# Reading a nanobody interface on a halobacterial KH domain protein

A tyrosine in a loop is the only aromatic residue in this site, which also spans an acidic helix and a short strand. The target is a KH domain-containing protein from Halobacteria, possibly just one domain of it, and the binder is a nanobody. Every structure and binding effect described here is computed, not measured.

Target sequence: MTKEPIEVLDDLANQVADEFEAYRQPDEFKDVSLVIENSDEERPTLIVHVDREDAESLADRIEEFLREHGARTERERHSATDVRVLATVD

Starting nanobody: QVQLQESGGGLVQAGGSLRLSCAASGSISGPYIMGWYRQAPGKEREFVAAISRRGRAKYADSVKGRFTISRDNAKNTVYLQMNSLKPEDTAVYYCAVLGFRSDEDDYWGQGTQVTVSS

Predicted starting complex, target first:
């Protein structure tokens, strides 16, 4: 056994980036972006931020992908076009 | 960290073709896109084309069907084949390495001039 949760999430982040490649503008706007939050207080969490017109539809696809790869997911909706998918693993 | 070297720019008549190359050296970790942006005098820098590690390409509407981006994974090099060039394609073309992670820096080349005469 086995990779640490942070290592598993790092691999998942790379897989999400490869699967859901996003157009990216330098310095101003990412319509899909990723960060891993790793604090002593909570489980490491992969956050996939979707900021575009079809955010809910794309988030559905991202959550399905993450769940197929062993993650538990939650969604935070900030607006109709601003959605975050949160993923954790055991 | 990452150094980018563009080549292949120059002067060409309208309707002609050029092929740009961009070689990346140094360490690149995590997911990334390599791509081309351009800036004409007095205008903002604009997206031209990008390609992922796995070879998925995206293009600006203004170049679709005329430009083709490709990459050589073994050389960590990206190419932009520019066909049917128009005077409005005249610009400095910049190679970039862009990460998907919100806390990563972007890397830029020095630029190569493309001039399309009518």
């Amino acid at each position: 056994m086995t990779k640490e949760p942070i290592e598993v999430l790092d691999d998942l982040a790379n897989q999400v980036a490869d699967e859901f490649e996003a157009y990216r503008q330098p310095d101003e706007f990412k319509d899909v972006s990723l960060v891993i939050e790793n604090s002593d207080e909570e489980r490491p969490t992969l956050i996939v931020h979707v900021d575009r017109e079809d955010a809910e539809s794309l988030a559905d696809r991202i959550e399905e992908f993450l769940r197929e790869h062993g993650a538990r997911t939650e969604r935070e909706r900030h607006s109709a076009t601003d959605v975050r998918v949160l993923a954790t693993v055991d | 960290q990452v150094q980018l070297q563009e080549s292949g720019g120059g002067l060409v008549q309208a309707g002609g073709s050029l092929r740009l190359s961009c070689a990346a050296s140094g360490s690149i970790s995590g997911p990334y896109i390599m791509g081309w942006y351009r800036q004409a005098p007095g205008k903002e820098r604009e997206f031209v084309a990008a390609i992922s590690r796995r070879g998925r390409a995206k293009y600006a509407d203004s170049v679709k069907g005329r430009f083709t981006i490709s990459r050589d994974n073994a050389k960590n090099t990206v190419y932009l084949q520019m066909n049917s060039l128009k005077p409005e394609d005249t610009a400095v073309y910049y190679c970039a390495v862009l990460g998907f992670r919100s806390d990563e820096d972007d890397y830029w080349g020095q630029g190569t001039q493309v001039t399309v005469s009518s």

Numbering runs sequentially along each chain, not by an antibody scheme. All substitutions are in the binder, and each trial is made from, and compared with, the best design so far.

## Trial 1

Binder Ala57 in CDR2 has no steady contact. In CDR3, Gly99 makes a backbone hydrogen bond to target Arg24, and Ser102 grazes Lys30 and Leu34. Does A57T/G99T/S102P raise, lower or preserve predicted binding?

It raises it greatly, and all three substitutions are kept. Thr99 retains the Arg24 bond and adds backbone and side-chain bonds to Lys30, Pro102 rests on Ser33, and Thr57 brushes Tyr23. A better anchored, stiffer CDR3 may explain the gain, though no substitution is isolated.

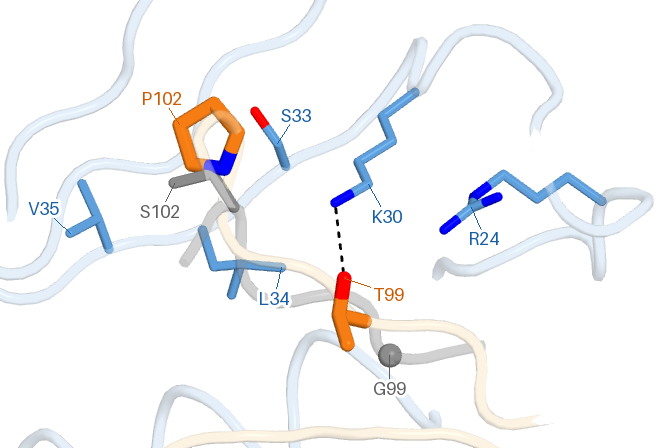
G99T/S102P near target Arg24, Lys30 and Ser33, with old side chains gray, new ones orange and target residues blue. Here and below, any dashes link polar atoms that lie close in one sampled model; the discussion ignores those that don't recur across predictions.

## Trial 2

Binder Gly30 in CDR1 skims target Asp10 and Asn14, while Ala96, at the base of CDR3, lies against Pro26. Does G30S/A96Y leave predicted affinity intact?

No, it increases, and both are carried forward. Ser30 hydrogen-bonds to Asp10 and Asn14, and Tyr96 keeps the Pro26 contact. The hydroxyl suits the polar helix and rings stack well on proline, so either could contribute.

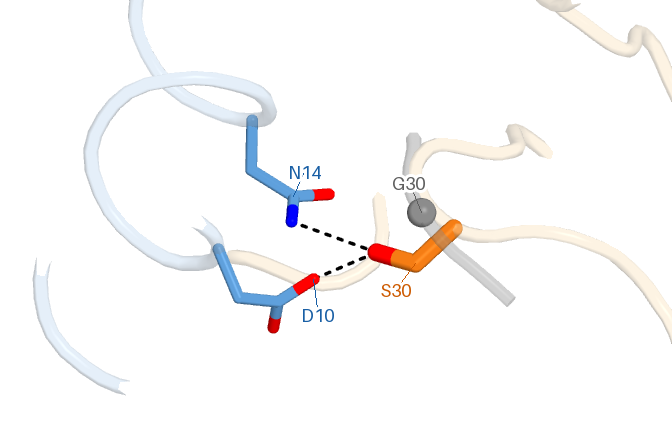
G30S beside target Asp10 and Asn14.

## Trial 3

Binder Ser30 holds those two helix residues. Arg101 in CDR3 lies on target Val35 and bonds through its backbone to Lys30. Should you expect S30G/R101I to change modelled binding?

Yes, much for the worse. Gly30 loses both hydrogen bonds, and Ile101 keeps the backbone bond but leaves Val35. Either loss may matter.

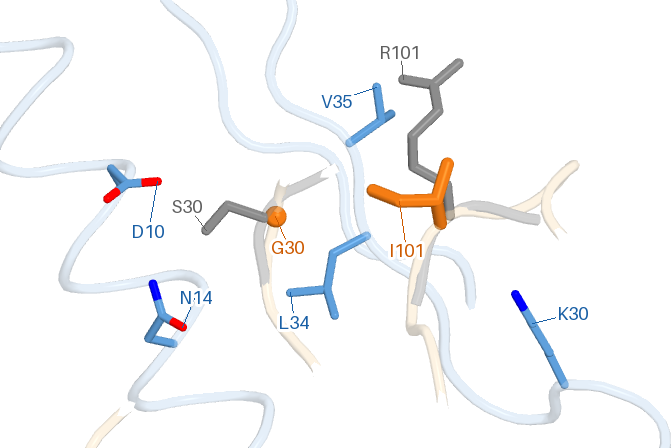
S30G/R101I with target Asp10, Asn14, Lys30 and Val35.

## Trial 4

Binder Arg53 in CDR2 forms a salt bridge with target Asp10. Asp106 in CDR3 forms one with Arg24, touches Pro26 and bonds to the backbone of Asp27, despite their like charges. What is the predicted consequence of R53S/D106H?

Greatly reduced binding. Ser53 bonds to Asn14 and His106 to the Pro26 backbone, but these neutral contacts probably cannot replace two salt bridges.

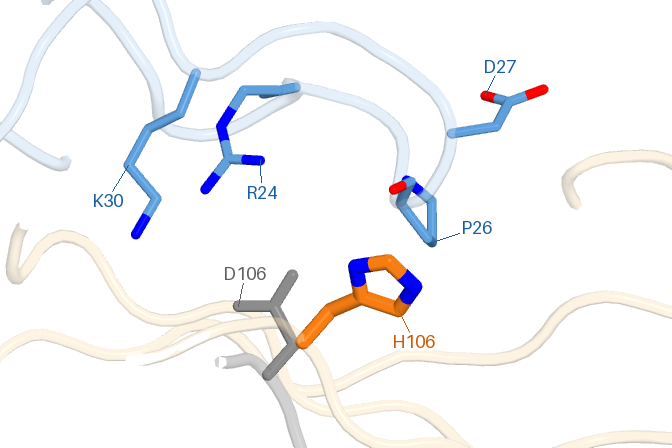
D106H among target Arg24, Pro26 and Asp27.

## Trial 5

In the binder's CDR2, Ser52 hydrogen-bonds to target Asp18, Arg56 lies against Asp18 and bonds to its backbone, and Thr57 has no steady partner. Does S52N/R56E/T57I push predicted affinity up or down?

Far down, and the complex cannot be modelled reliably. Glu56 would bring negative charge toward Asp18 and Glu19, a plausible but unisolated cause.

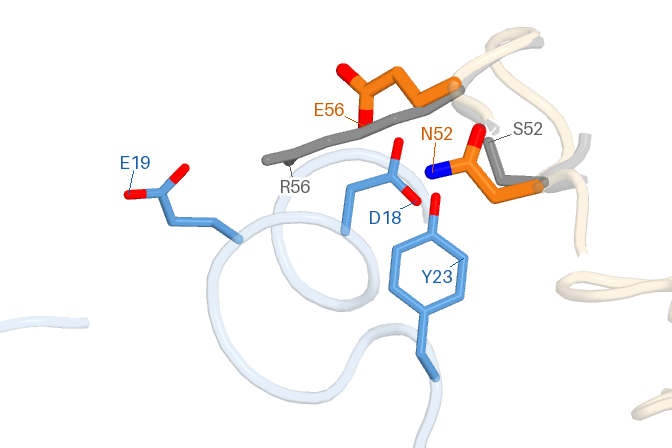
S52N/R56E overlaid on the earlier pose, near target Asp18 and Glu19.

## Trial 6

Binder Lys58 in CDR2 leans on target Tyr23. Up, down or flat: predicted binding after K58L?

Sharply down, with no dependable binding mode. Lysine can lay its long chain along a ring and offer a positive charge to an acidic target. Shorter, branched leucine presumably lacks the reach or the charge.

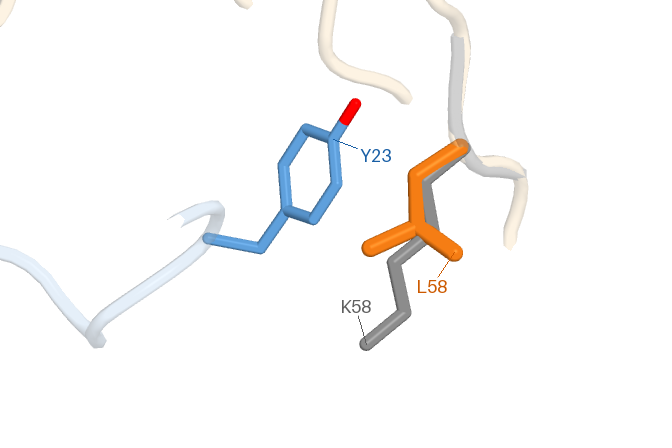
K58L overlaid on the earlier pose, beside target Tyr23.

## Trial 7

Binder Asp106 pairs with target Arg24 while touching Pro26 and Asp27. Does D106N raise, lower or preserve computed binding?

It lowers it greatly, leaving the pose uncertain. Asparagine has nearly the same shape but no charge, suggesting that the Arg24 salt bridge outweighs any repulsion from Asp27.

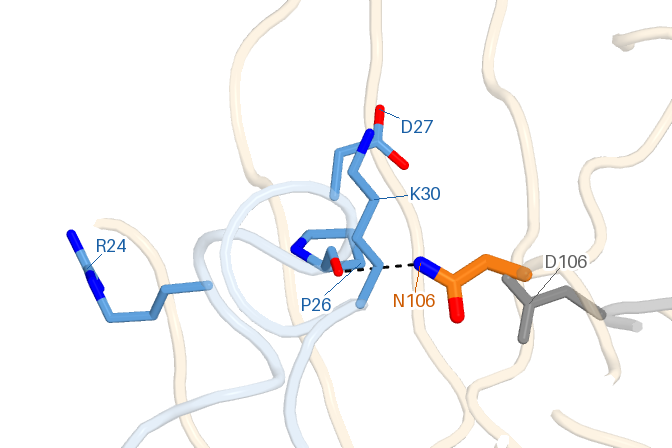
D106N with target Arg24, Pro26 and Asp27.

## Trial 8

Binder Thr99 hydrogen-bonds to target Arg24 and Lys30. Does T99E leave predicted affinity intact?

No, it drops steeply, and no trustworthy pose emerges. Although two basic neighbours seem inviting, glutamate may be too long for a spot where the backbones approach closely.

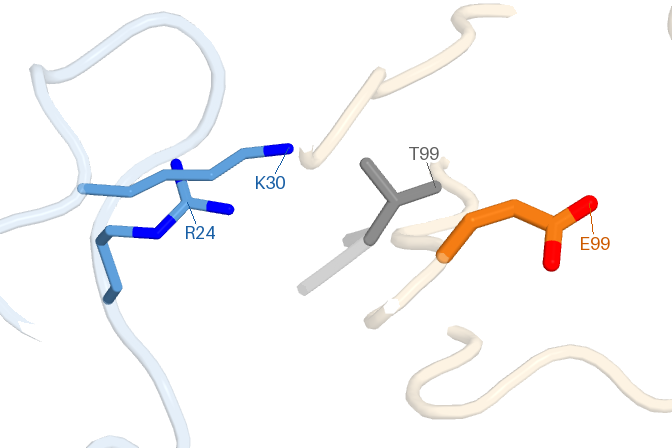
T99E overlaid on the earlier pose, near target Arg24 and Lys30.

## Trial 9

Binder Pro31 in CDR1 nestles among target Ala13, Asn14, Ala17 and Leu34. Ser52 bonds to Asp18, and Arg53 pairs with Asp10. Should you expect P31V/S52N/R53L to change modelled binding?

Yes, much for the worse. Asn52 keeps its bond, but Val31 loses Ala17 and Leu34, and Leu53 only grazes Asn14. Binder Ser30 also loses its hydrogen bonds and Arg54 its Asp18 salt bridge, so a weaker grip on the helix seems likely.

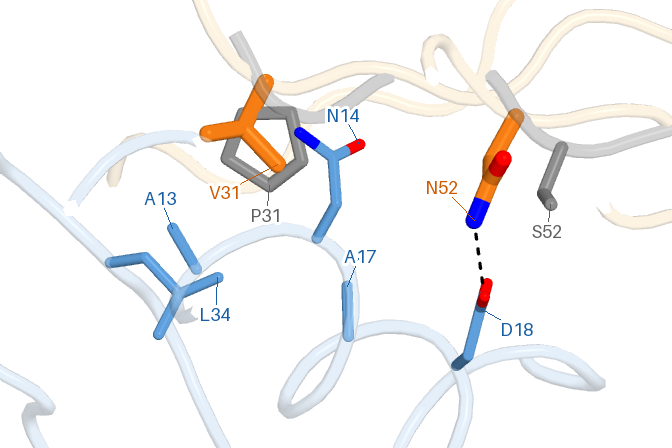
P31V/S52N with target Ala13, Asn14, Ala17, Asp18 and Leu34.

## Trial 10

Binder Arg56 touches target Asp18, Thr99 bonds to Arg24 and Lys30, and Pro102 covers Ser33 and Val35. What does R56S/T99G/P102S mean for predicted binding?

A large reduction, with no credible pose. Two substitutions restore starting residues and probably loosen CDR3, but their effect cannot be separated from losing the arginine.

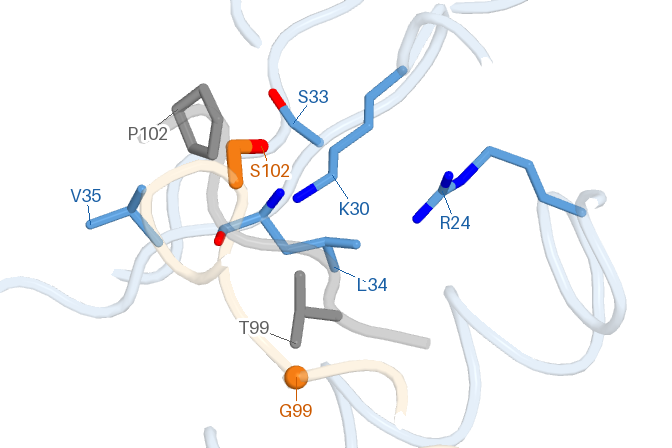
T99G/P102S overlaid on the earlier pose, near target Arg24, Lys30, Ser33 and Val35.

## Trial 11

Binder Pro31 fits between the target's helix and strand, touching Ala13, Asn14, Ala17 and Leu34. Would you say P31F pushes predicted affinity up or down?

Down. Phe31 keeps Ala13 and Leu34 and reaches Ile36, but gives up Asn14 and Ala17, while binder Ser30 loses its Asn14 bond. The bulky ring apparently eases CDR1 off the helix.

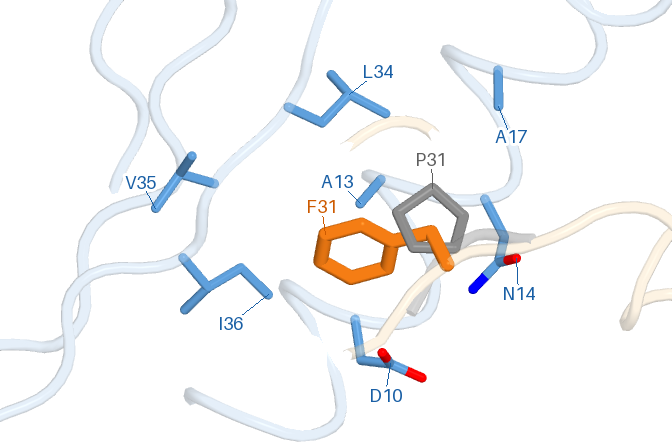
P31F among target Ala13, Ala17, Leu34 and Ile36.

## Trial 12

Binder Ser30 hydrogen-bonds to target Asp10 and Asn14. Up, down or flat: computed binding after S30K?

Down. Lys30 of the binder hardly reaches Asp10, Arg53 loses its salt bridge there, and Pro31 slips off Ala13 and Ala17. A short hydroxyl side chain seems to fit better than a long cation, even beside an acid.

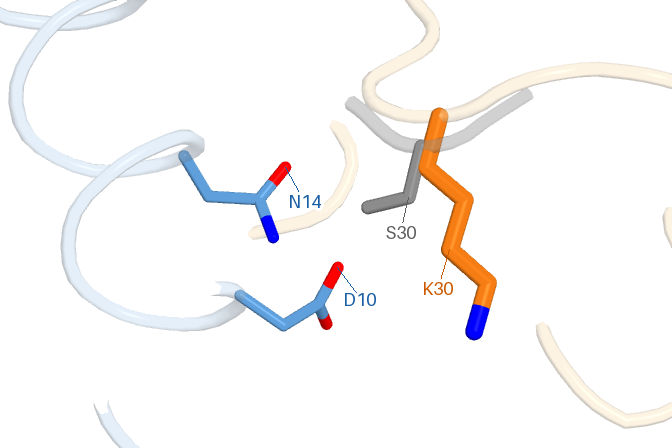
S30K beside target Asp10 and Asn14.

## Trial 13

Binder Ser30 and Ser52 bond to the target's helix. Phe100 in CDR3 sits against Ala17, Glu21 and Leu34, pairing backbones with Leu34. Does S30A/S52V/F100L raise, lower or preserve predicted binding?

It lowers it greatly, and the binder's placement is unresolved. Two hydroxyls and an aromatic ring go at once, so the cause remains open.

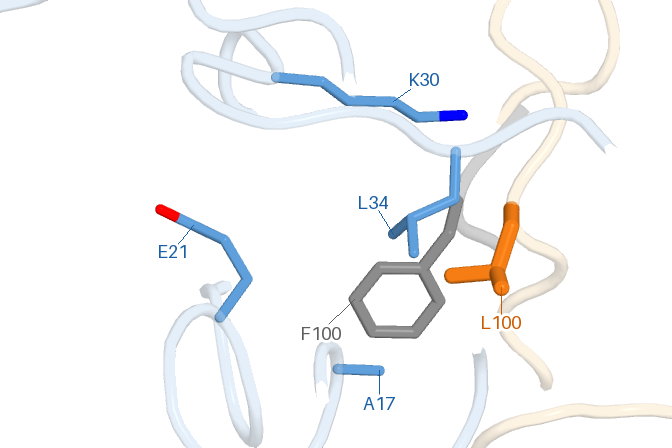
F100L overlaid on the earlier pose, near target Ala17, Glu21 and Leu34.

## Trial 14

Binder Ile33 in CDR1 touches target Tyr23. In CDR3, Leu98 spans Tyr23, Arg24 and Pro26, and Phe100 lies between helix and strand. Does I33D/L98G/F100L leave predicted affinity intact?

No, it falls a long way, with no reliable complex. All three substitutions strip away nonpolar surface, which probably hollows out the centre of the interface.

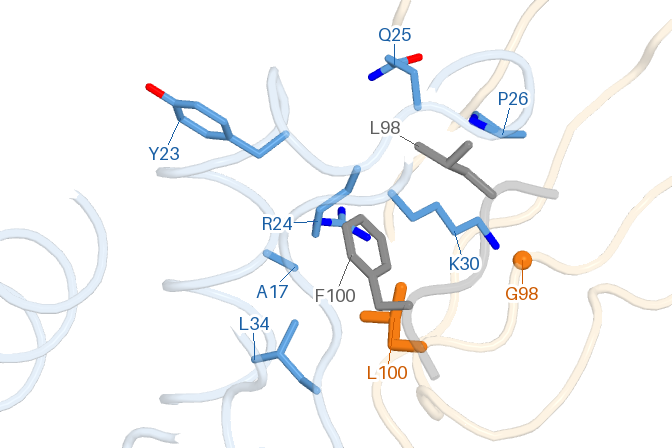
L98G/F100L with target Ala17, Tyr23, Arg24, Pro26 and Leu34.

## Trial 15

Binder Ala50 in CDR2 touches target Tyr23, Arg56 touches Asp18, and Pro102 rests on Ser33 and Val35. Should you expect A50F/R56Y/P102G to change modelled binding?

Yes, much for the worse, and the binder docks differently. Phe50 finds no steady partner, Tyr56 brushes Asp27, and Gly102 pairs backbones with Ile36. The new rings may crowd the original pose, or glycine may slacken CDR3.

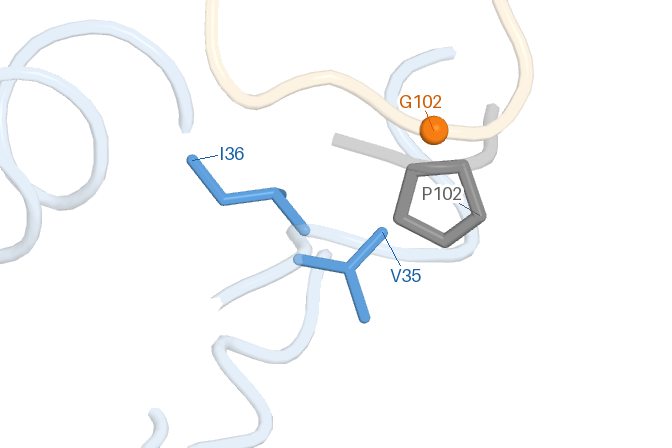
P102G near target Val35 and Ile36, with the old binder overlaid on the new pose.

## Trial 16

Binder Glu104 in CDR3 makes a backbone hydrogen bond to target Lys30. What is the predicted consequence of E104Q?

Greatly reduced binding. Gln104 has no steady contact, binder Thr99 loses its backbone bond to Lys30, and Arg53 loses Asp10. The charge may help position CDR3, but the contacts do not fully explain so large a drop.

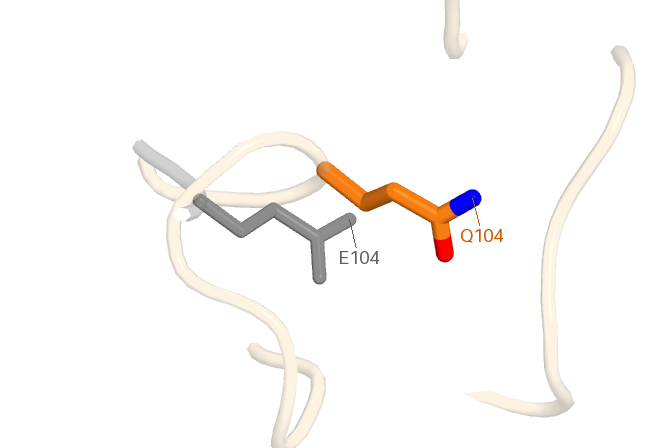
E104Q, with the old binder overlaid on the new pose and no target residue close enough to draw.

## Trial 17

Binder Ile33 touches target Tyr23, Thr57 has no steady contact, and Asp106 pairs with Arg24. Does I33M/T57Y/D106M push predicted affinity up or down?

Far down, without a convincing pose. Since D106N alone does similar damage, losing the acid could be enough, and little can be said about the other two.

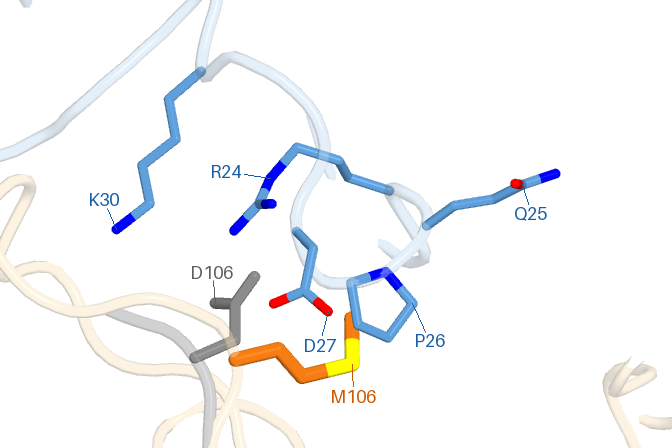
D106M overlaid on the earlier pose, near target Arg24, Pro26 and Asp27.

## Trial 18

Binder Ser52 hydrogen-bonds to target Asp18. Up, down or flat: predicted binding after S52G?

Up, and the substitution is kept. Gly52 merely grazes Asp18, and binder Arg54 loses its salt bridge there but settles against Asp11. Binder Ile33 gains Ala17, and framework Phe47 gains Tyr23. Removing the side chain may let the binder seat more closely, repaying the lost bonds.

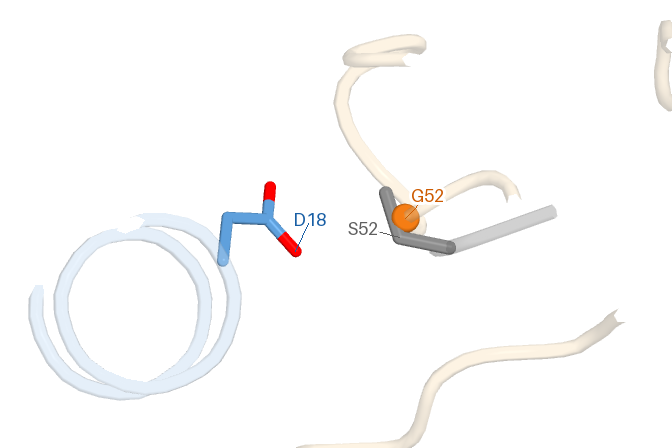
S52G beside target Asp18.

## Trial 19

Binder Arg53 pairs with target Asp10 and touches Asn14, while Arg56 now pairs with Glu19 and touches Asp18. Does R53T/R56S raise, lower or preserve predicted binding?

It lowers it greatly. Thr53 bonds to Asn14, and Ser56 just skims Asp18 and Tyr23. Both salt bridges vanish, suggesting that the acidic helix prefers long, positive partners at these positions.

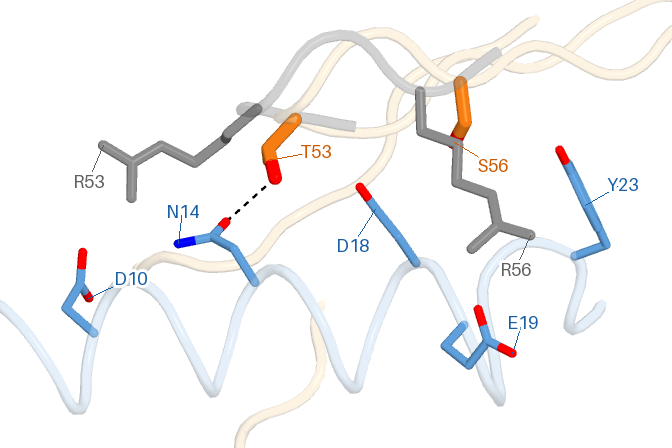
R53T/R56S with target Asp10, Asn14, Asp18, Glu19 and Tyr23.

## What this target wants

The best design overall comes from trial 18 and carries G30S/S52G/A57T/A96Y/G99T/S102P. It is predicted to bind far better than the start, with a confidently modelled interface.

Final nanobody: QVQLQESGGGLVQAGGSLRLSCAASGSISSPYIMGWYRQAPGKEREFVAAIGRRGRTKYADSVKGRFTISRDNAKNTVYLQMNSLKPEDTAVYYCYVLTFRPDEDDYWGQGTQVTVSS

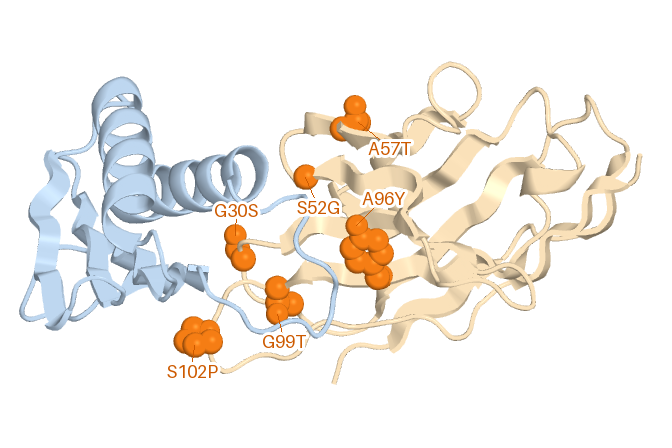
The final complex, with the target pale blue, the binder pale orange and side chains that differ from the start as orange spheres.

Along the helix, the predictions favor binder arginines at 53, 54 and 56, facing target Asp10, Asp11 and Glu19. They also favor compact neighbours: Ser30 bonding to Asp10 and Asn14, Pro31 between helix and strand, and Gly52 near Asp18.

At the target's loop, they favor binder Lys58 on Tyr23, an acid at 106 for Arg24, Thr99 for Arg24 and Lys30, and Glu104 near Lys30. Binder Leu98 and Tyr96 cover Pro26, while Phe100 and Pro102 hold the strand, although these four are only varied alongside other positions.

The predictions argue against neutralising binder positions 104 or 106, putting leucine at 58, or placing long or bulky side chains at 30, 31 or 99. Combinations that remove the CDR2 arginines or thin the nonpolar centre also fare poorly.